Shaping an antibody interface against a TfoX domain

The target was a TfoX N-terminal domain-containing protein from Pseudomonadota: MAFDEGLAERLRDEFRERHDIAEKRMFGGLAFMLHGHMCVGIVDDTLVVRVGAERYEEALRRAHARPMDFTGRPLTGFVMVAPPGFESDADLSRWVSRALRFNASLPPK

The starting binder was an antibody Fv: VH: QVQLQESGAGLVKPSETLSLTCGVAGGSMSGQFWSWIRQPPGKGLEWIGEIDDEGSTDYNPSLKSRVTISVDTSKSQFSLKLSSVTAADTAVYYCARLTSFFIFFPTIGYWGQGTLVTVSS VL: DIQMTQSPSILSASVGDRVTITCRASQSIDNLLAWYQQKPGKAPTLVIYDGYNLHSGVPSRFSGTESGTEFTLTISSLQPDDFATYYCQQYLDTPSTFGQGTKLEIK

Computed backbone of the complex, before any changes:
């Protein structure tokens, strides 16, 4: 298991006013679940953001964003963001907001 | 190469509890996710639920009130209990090891051979 | 729950034929779809994961493609060992759900 605890605390702070977020450890990463759907996550020092297919290409054009491609082909709708891309709290908050926007389009489980 | 083997009673009376154990050989249970899937005779597959090596579970909502999945890593086993069974619960039951090709979205990598459980009075 | 609709239910074909089987999700599942092969009396075995990646040891005549919520399994030149029932599965959200199956029969 390997995920940056400092980033985890920063995400907990982003969600501090929410009561509908659950954390789930999965295969060495940490996922933040909202209404039963993966919202954001952490693998090593990298932020994973679920933005959905519609806004995927736009999100990939952002600095320090890259495809989630552990299998050699990208998982559409998921963006990995390197640490410079969320260094400031404002940048982290913007990524979290993109994930929350997509999550709002999903039916609750 | 991991090997999975289901065991338990093949006949269960209505209203009683179906109980199965999956023995795991050829690999560690540590860091792995495990699942039960069932297939009624001549029909499709239904995911029952899953469990990690720390005992955290996720169940099919259609079965959640009646299902318990447990893990015992010291015995290299995990188990299924399904209470208050009816004829609709007659199926081949498969245990499985999950695999994650993407870190957050596990799917079934290895299946047991399956065991038929018949619910009949 | 995400519904997976598979077609056809039964497909008759001859050795050497190119066959296609389709699975449609009721909502977006990105590419988190697997295909399984099941022979009578046996457990399913994984063929394709993530919509288009071949699982280890699967012959290259198998391929997967996707367009939106529609996923296709193709066998380019059918062999005797390929006659089986095929299931798709979505694993984006729980409960994980399967298609109803396609039985591929010898003509």
């Amino acid at each position: 298991m390997a995920f940056d605890e400092g980033l985890a605390e920063r995400l907990r702070d982003e969600f501090r006013e929410r009561h509908d977020i659950a954390e789930k450890r999965m295969f060495g990463g940490l996922a933040f679940m909202l209404h039963g759907h993966m919202c954001v996550g952490i693998v090593d020092d990298t932020l994973v953001v679920r933005v959905g297919a519609e806004r995927y290409e736009e999100a990939l054009r952002r600095a320090h964003a890259r495809p989630m491609d552990f299998t050699g082909r990208p998982l559409t709708g998921f963006v990995m963001v390197a640490p410079p891309g969320f260094e400031s709290d404002a940048d982290l908050s913007r990524w979290v907001s993109r994930a929350l926007r997509f999550n709002a389009s999903l039916p609750p489980k | 190469q991991v090997q999975l083997q289901e065991s338990g009673a093949g006949l269960v009376k209505p209203s009683e509890t179906l109980s199965l154990t999956c023995g795991v050989a050829g690999g560690s249970m540590s860091g792995q996710f495990w699942s039960w899937i069932r297939q009624p005779p001549g029909k499709g597959l239904e995911w029952i639920g899953e469990i990690d090596d720390e005992g955290s579970t996720d169940y099919n909502p259609s079965l959640k009130s009646r299902v318990t999945i447990s893990v015992d890593t010291s015995k290299s086993q995990f188990s299924l209990k399904l209470s208050s069974v009816t004829a609709a619960d007659t199926a081949v039951y498969y245990c499985a090891r999950l695999t994650s090709f993407f870190i957050f979205f596990p799917t079934i990598g290895y299946w047991g051979q399956g065991t038929l459980v018949t619910v009949s009075s | 729950d995400i519904q997976m609709t598979q077609s056809p239910s039964i497909l008759s074909a001859s050795v050497g034929d190119r066959v296609t089987i389709t699975c449609r999700a009721s909502q977006s599942i990105d590419n988190l779809l697997a295909w399984y092969q099941q022979k009578p009396g046996k457990a399913p075995t994984l063929v394709i994961y993530d919509g288009y990646n071949l699982h280890s040891g699967v012959p290259s005549r198998f391929s997967g493609t996707e367009s939106g919520t529609e996923f296709t399994l193709t066998i380019s030149s059918l062999q005797p060992d390929d006659f089986a029932t095929y299931y798709c599965q979505q694993y984006l959200d729980t409960p994980s759900t399967f298609g109803q199956g396609t039985k591929l029969e010898i003509k």

Numbering is sequential along each chain; antibody residues are marked VH or VL, and unmarked residues belong to the target. The site combined a hydrophobic strand surface (Met26, Met38, Val43, Val48, Phe78) with loops bearing Phe27, Phe70, Arg73 and Leu75. CDR-H3 covered the hydrophobic surface, while VL met the Arg73 loop, His37 and Lys109. All structures, and every judgment of whether binding rose, fell or held, were computed rather than measured. Each design was built on and compared with the best so far, called the reference.

VH F102N + VL Y49T was predicted to leave binding about unchanged. VH Phe102 had rested against Met68, Thr71 and Leu75, whereas asparagine only grazed that loop, suggesting that the ring was dispensable. Neither residue at VL 49 made steady contact.

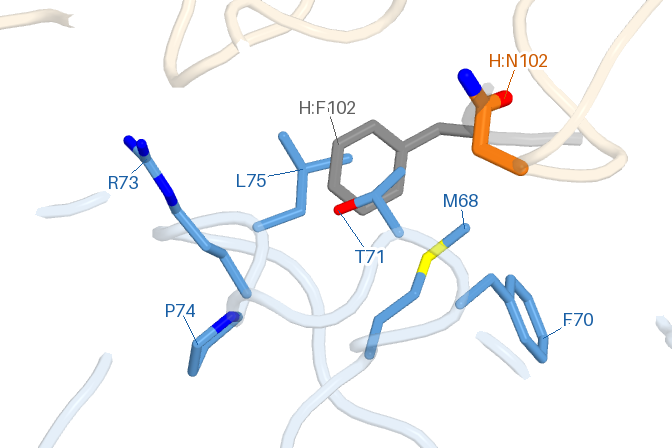
VH F102N near Met68, Thr71 and Leu75, with the old side chain gray, the new one orange and target residues blue. These views use one predicted model apiece and draw its polar contacts as dashes; a bond that most other predictions lack is treated as absent in the text.

VH S100W + VL D30F was predicted to diminish binding. VH Ser100 had touched Phe27, and VL Asp30 had lain against Leu75 and Thr76. The large rings may have crowded these spots, but the complex could not be modelled reliably.

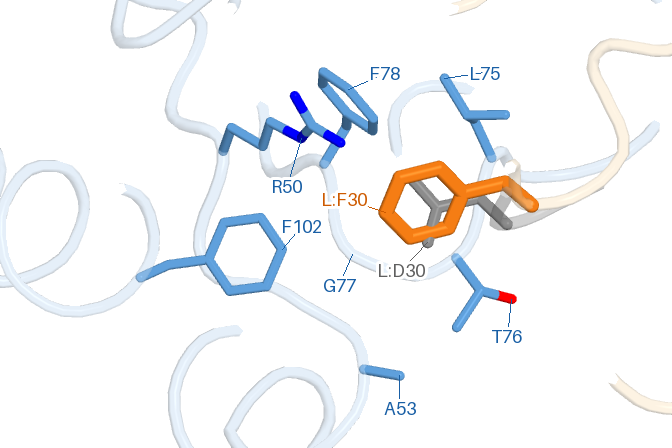
VL D30F near Leu75, Thr76 and Phe78.

With VH F104G + VH F105W, the antibody was predicted to bind far more weakly. VH Phe104 had nestled among strand residues including Met26, Met38, Val43 and Val48, while VH Phe105 met Leu75 and Phe78. No dependable pose emerged. Glycine plausibly left a hydrophobic cavity, although the bulkier tryptophan could also have contributed.

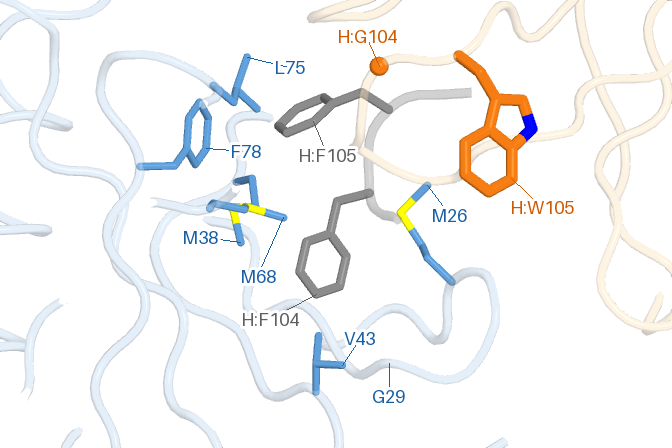
VH F104G + VH F105W, laid onto the earlier pose, near Met26, Met38, Val43 and Phe78.

Weaker binding was predicted for VH I103R + VL D93F. VH Ile103 had contacted Phe27, Val43 and Phe70; VL Asp93 had formed a hydrogen bond to His37 and a salt bridge to Lys109. Phenylalanine can make neither bond, and arginine brought charge to a nonpolar spot. Either might have mattered, but the new geometry was uncertain.

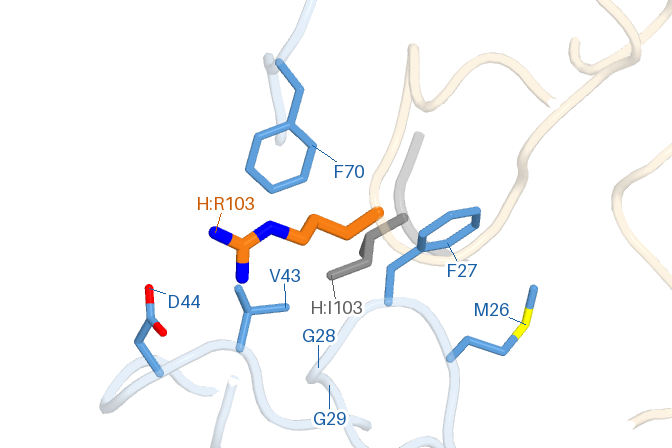
VH I103R near Phe27, Val43 and Phe70.

VH F33Y + VL Y52W made little difference to predicted binding. VH Tyr33 kept the contacts with Met26 and Phe27 and added a hydrogen bond to the Arg25 backbone, while VL Trp52 leaned on Arg73 as tyrosine had. Hydrogen bonds often merely replace bonds to water, which may explain the lack of gain.

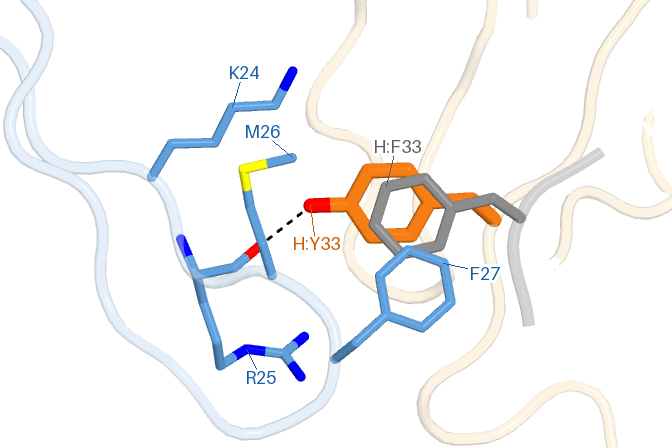
VH F33Y near Arg25, Met26 and Phe27.

VH F102Y + VH I103K was predicted to preserve binding, leaving the starting antibody as the reference. VH Tyr102 hydrogen-bonded to Thr71 and the Arg73 backbone. VH Lys103 retained contact with Val43 and Phe70 and bonded to the Phe27 backbone, so its hydrocarbon stem apparently stood in for isoleucine.

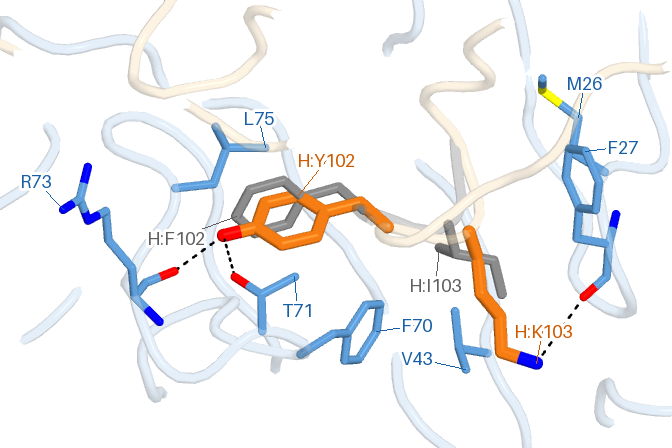
VH F102Y + VH I103K near Phe27, Val43, Thr71 and Arg73.

VH F33H + VL Y52R was predicted to boost binding, and this design became the reference. VH His33 stayed against Met26 and Phe27. VL Arg52 lay against Arg73 despite their like charges, and VL Asp50 gained a backbone hydrogen bond to Arg73. Arginines can stack, and nearby acidic groups may have eased the repulsion, but neither mutation could be credited alone.

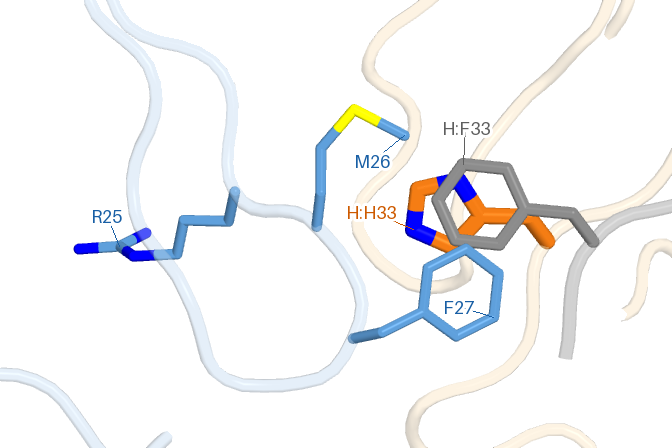
VH F33H near Arg25, Met26 and Phe27.

For VH F102I + VH F104V, the prediction was greatly diminished binding, with no trustworthy pose. VH Phe102 had touched Phe70, Thr71 and Leu75, but had been replaced earlier without evident cost. Suspicion therefore fell on VH Val104, probably too short to reach across the strand surface.

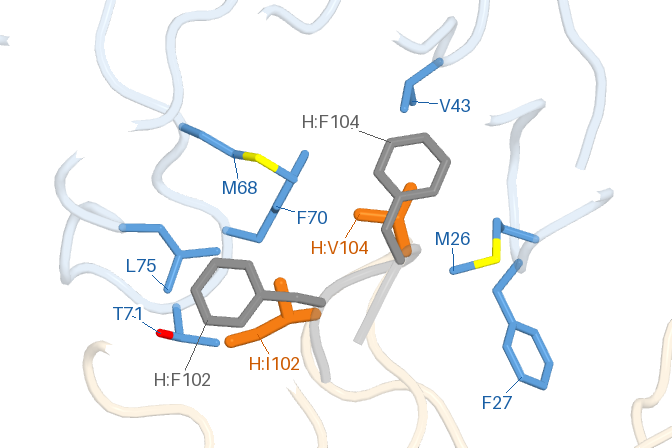
VH F102I + VH F104V near Met26, Val43, Phe70 and Leu75.

The design with VL D30E + VL N31Y was predicted to bind more tightly and became the reference. The longer VL Glu30 settled against Leu75 and Thr76, which aspartate had only brushed in the previous reference. VL Asn31 had touched just Arg73; tyrosine bonded to its backbone and spread over Arg73, Pro74 and Leu75. Fuller coverage of this loop probably outweighed lost packing on Thr71 and Lys109.

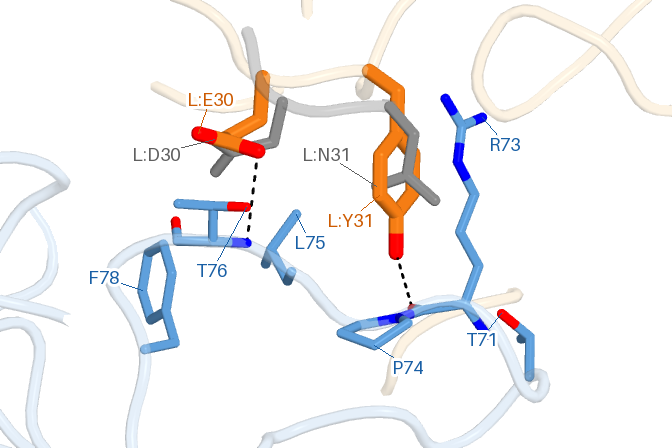
VL D30E + VL N31Y near Arg73, Pro74, Leu75 and Thr76.

Predicted binding held steady with VH I103T + VL Q27H, and neither was kept. The smaller VH Thr103 only skimmed Phe27, Val43 and Phe70. Meanwhile VL His27 sat more firmly on Pro107 than glutamine had, and VL Thr94 gained a backbone hydrogen bond with Gly36, so losses and gains may have cancelled.

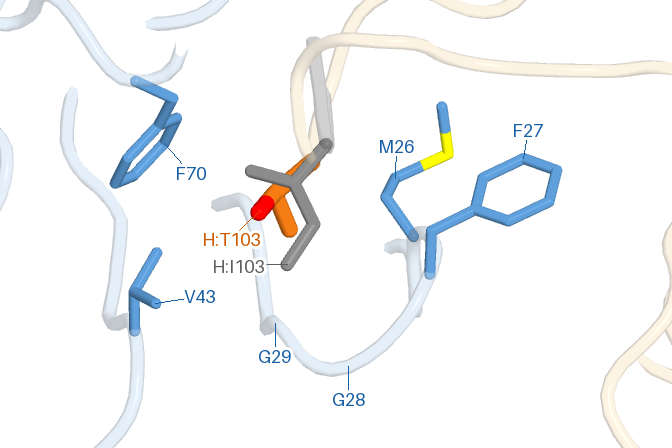
VH I103T near Phe27, Val43 and Phe70.

VH F102Y + VL L92Q was predicted to diminish binding. VH Tyr102 kept its loop contacts, adding Thr71 and a bond to the Arg73 backbone. VL Gln92, however, gave up leucine's contact with Phe78 and scarcely reached Arg50. Since the tyrosine had been tolerated before, losing this hydrophobic contact was the likelier cause.

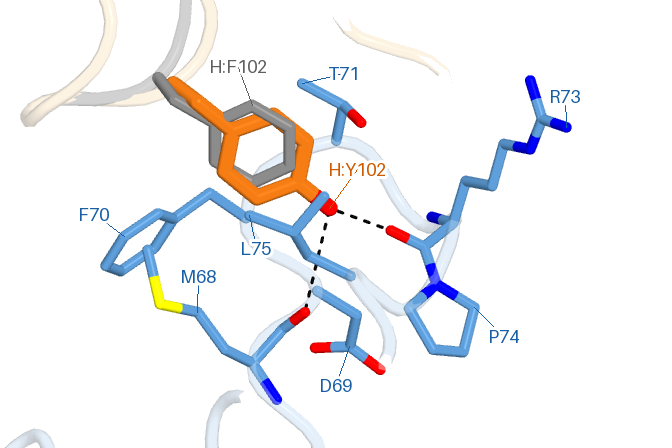
VH F102Y near Met68, Phe70, Thr71 and Arg73.

With VH E54R + VH F102I, the antibody was predicted to bind more tightly, and both mutations entered the reference. VH Arg54 traded a salt bridge with Arg25 for like-charge packing against it. VH Ile102 made only glancing contact with the loop that phenylalanine had covered, and VH Phe104 lost Met68. These contacts did not explain the gain.

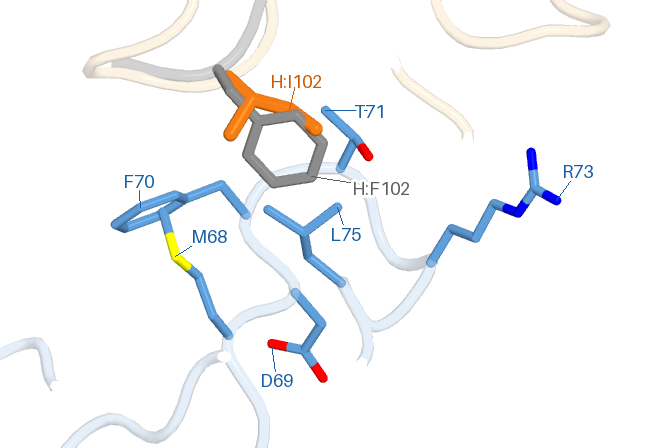
VH F102I near Met68, Phe70 and Thr71.

VH F104L + VL L32I left predicted binding about the same and was not carried forward. VH Leu104 retained Met26, Gly29, Val43 and Val48 while losing Leu30, Ala31, Met38 and Gly41; VL Ile32 kept the contact with Leu75. Leucine reaches farther than valine and apparently filled enough of the hydrophobic site.

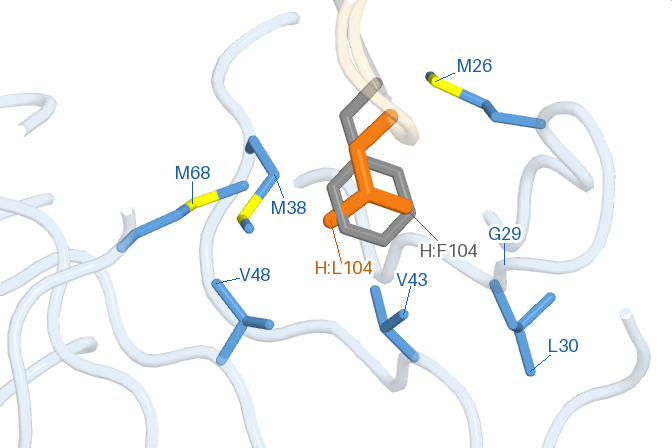
VH F104L near Met26, Met38, Val43 and Val48.

VL Y31N + VL R52Y, restoring two starting residues, was predicted to diminish binding. Both still touched Arg73, and VL Asn31 hydrogen-bonded to it, but no longer reached Leu75. Packing on His37, Met38 and Phe78 was also lost elsewhere. New polar bonds to Thr71 and Lys109 seemingly failed to compensate.

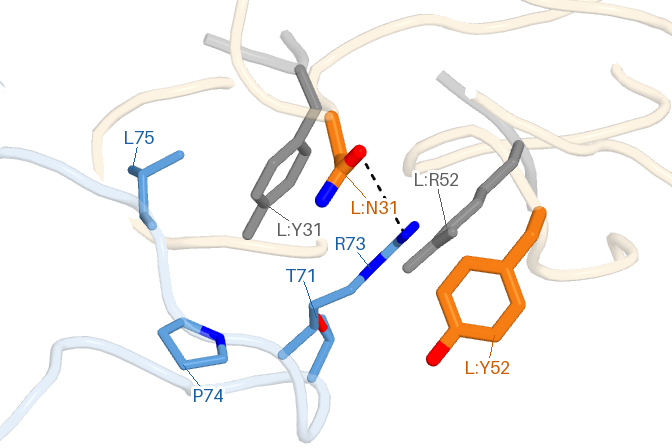
VL Y31N + VL R52Y near Thr71, Arg73 and Leu75.

The design with VH S100M + VL Y31K was predicted to bind more weakly. VH Met100 touched Met26 as well as Phe27. VL Lys31 lost both the Leu75 contact and the bond to the Arg73 backbone, and placed a positive charge beside Arg73. This again suggested that VL Tyr31 mattered, although crowding by methionine could not be excluded.

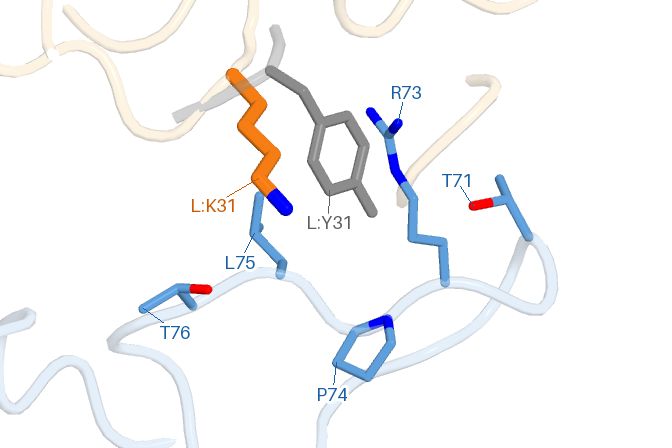
VL Y31K near Arg73, Pro74 and Leu75.

The best design overall carried VH F33H + E54R + F102I and VL D30E + N31Y + Y52R, and was predicted to bind far more tightly than the start, with a confidently modelled interface: VH: QVQLQESGAGLVKPSETLSLTCGVAGGSMSGQHWSWIRQPPGKGLEWIGEIDDRGSTDYNPSLKSRVTISVDTSKSQFSLKLSSVTAADTAVYYCARLTSFIIFFPTIGYWGQGTLVTVSS VL: DIQMTQSPSILSASVGDRVTITCRASQSIEYLLAWYQQKPGKAPTLVIYDGRNLHSGVPSRFSGTESGTEFTLTISSLQPDDFATYYCQQYLDTPSTFGQGTKLEIK

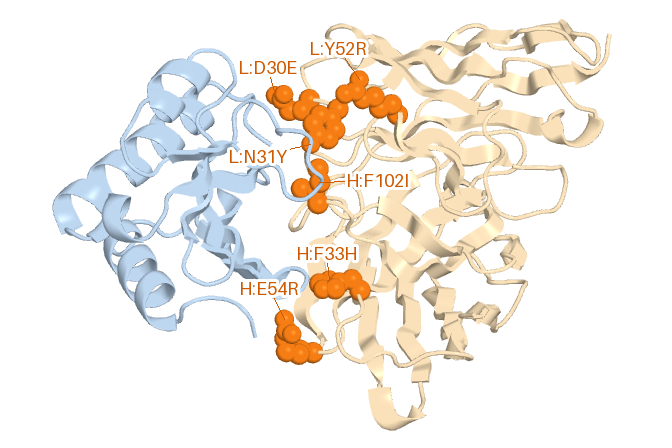
The final complex, with the target pale blue, the binder pale orange and the mutated side chains as orange spheres.

Because mutations came in pairs, the preferences at single positions remained inferences. The predictions favored a hydrophobic CDR-H3 core, with phenylalanine or leucine at VH 104 on the strands, flanked by VH Phe105 and VH Pro106. They also favored broad coverage of the Arg73 to Thr76 loop by VL Glu30, VL Tyr31 and VL Arg52, together with VH His33 beside Met26 and Phe27. VH 102 and VH 103 accepted varied side chains, and arginines at VH 54 and VL 52 were compatible with neighboring target arginines.

Around that core, the predictions favored a small residue at VH 100, leucine at VL 92 against Phe78, and aspartate at VL 93 beside His37. They argued against phenylalanine at VL 30, asparagine or lysine at VL 31, possibly arginine at VH 103 and tryptophan at VH 105, and above all against shrinking VH 104 to valine or glycine.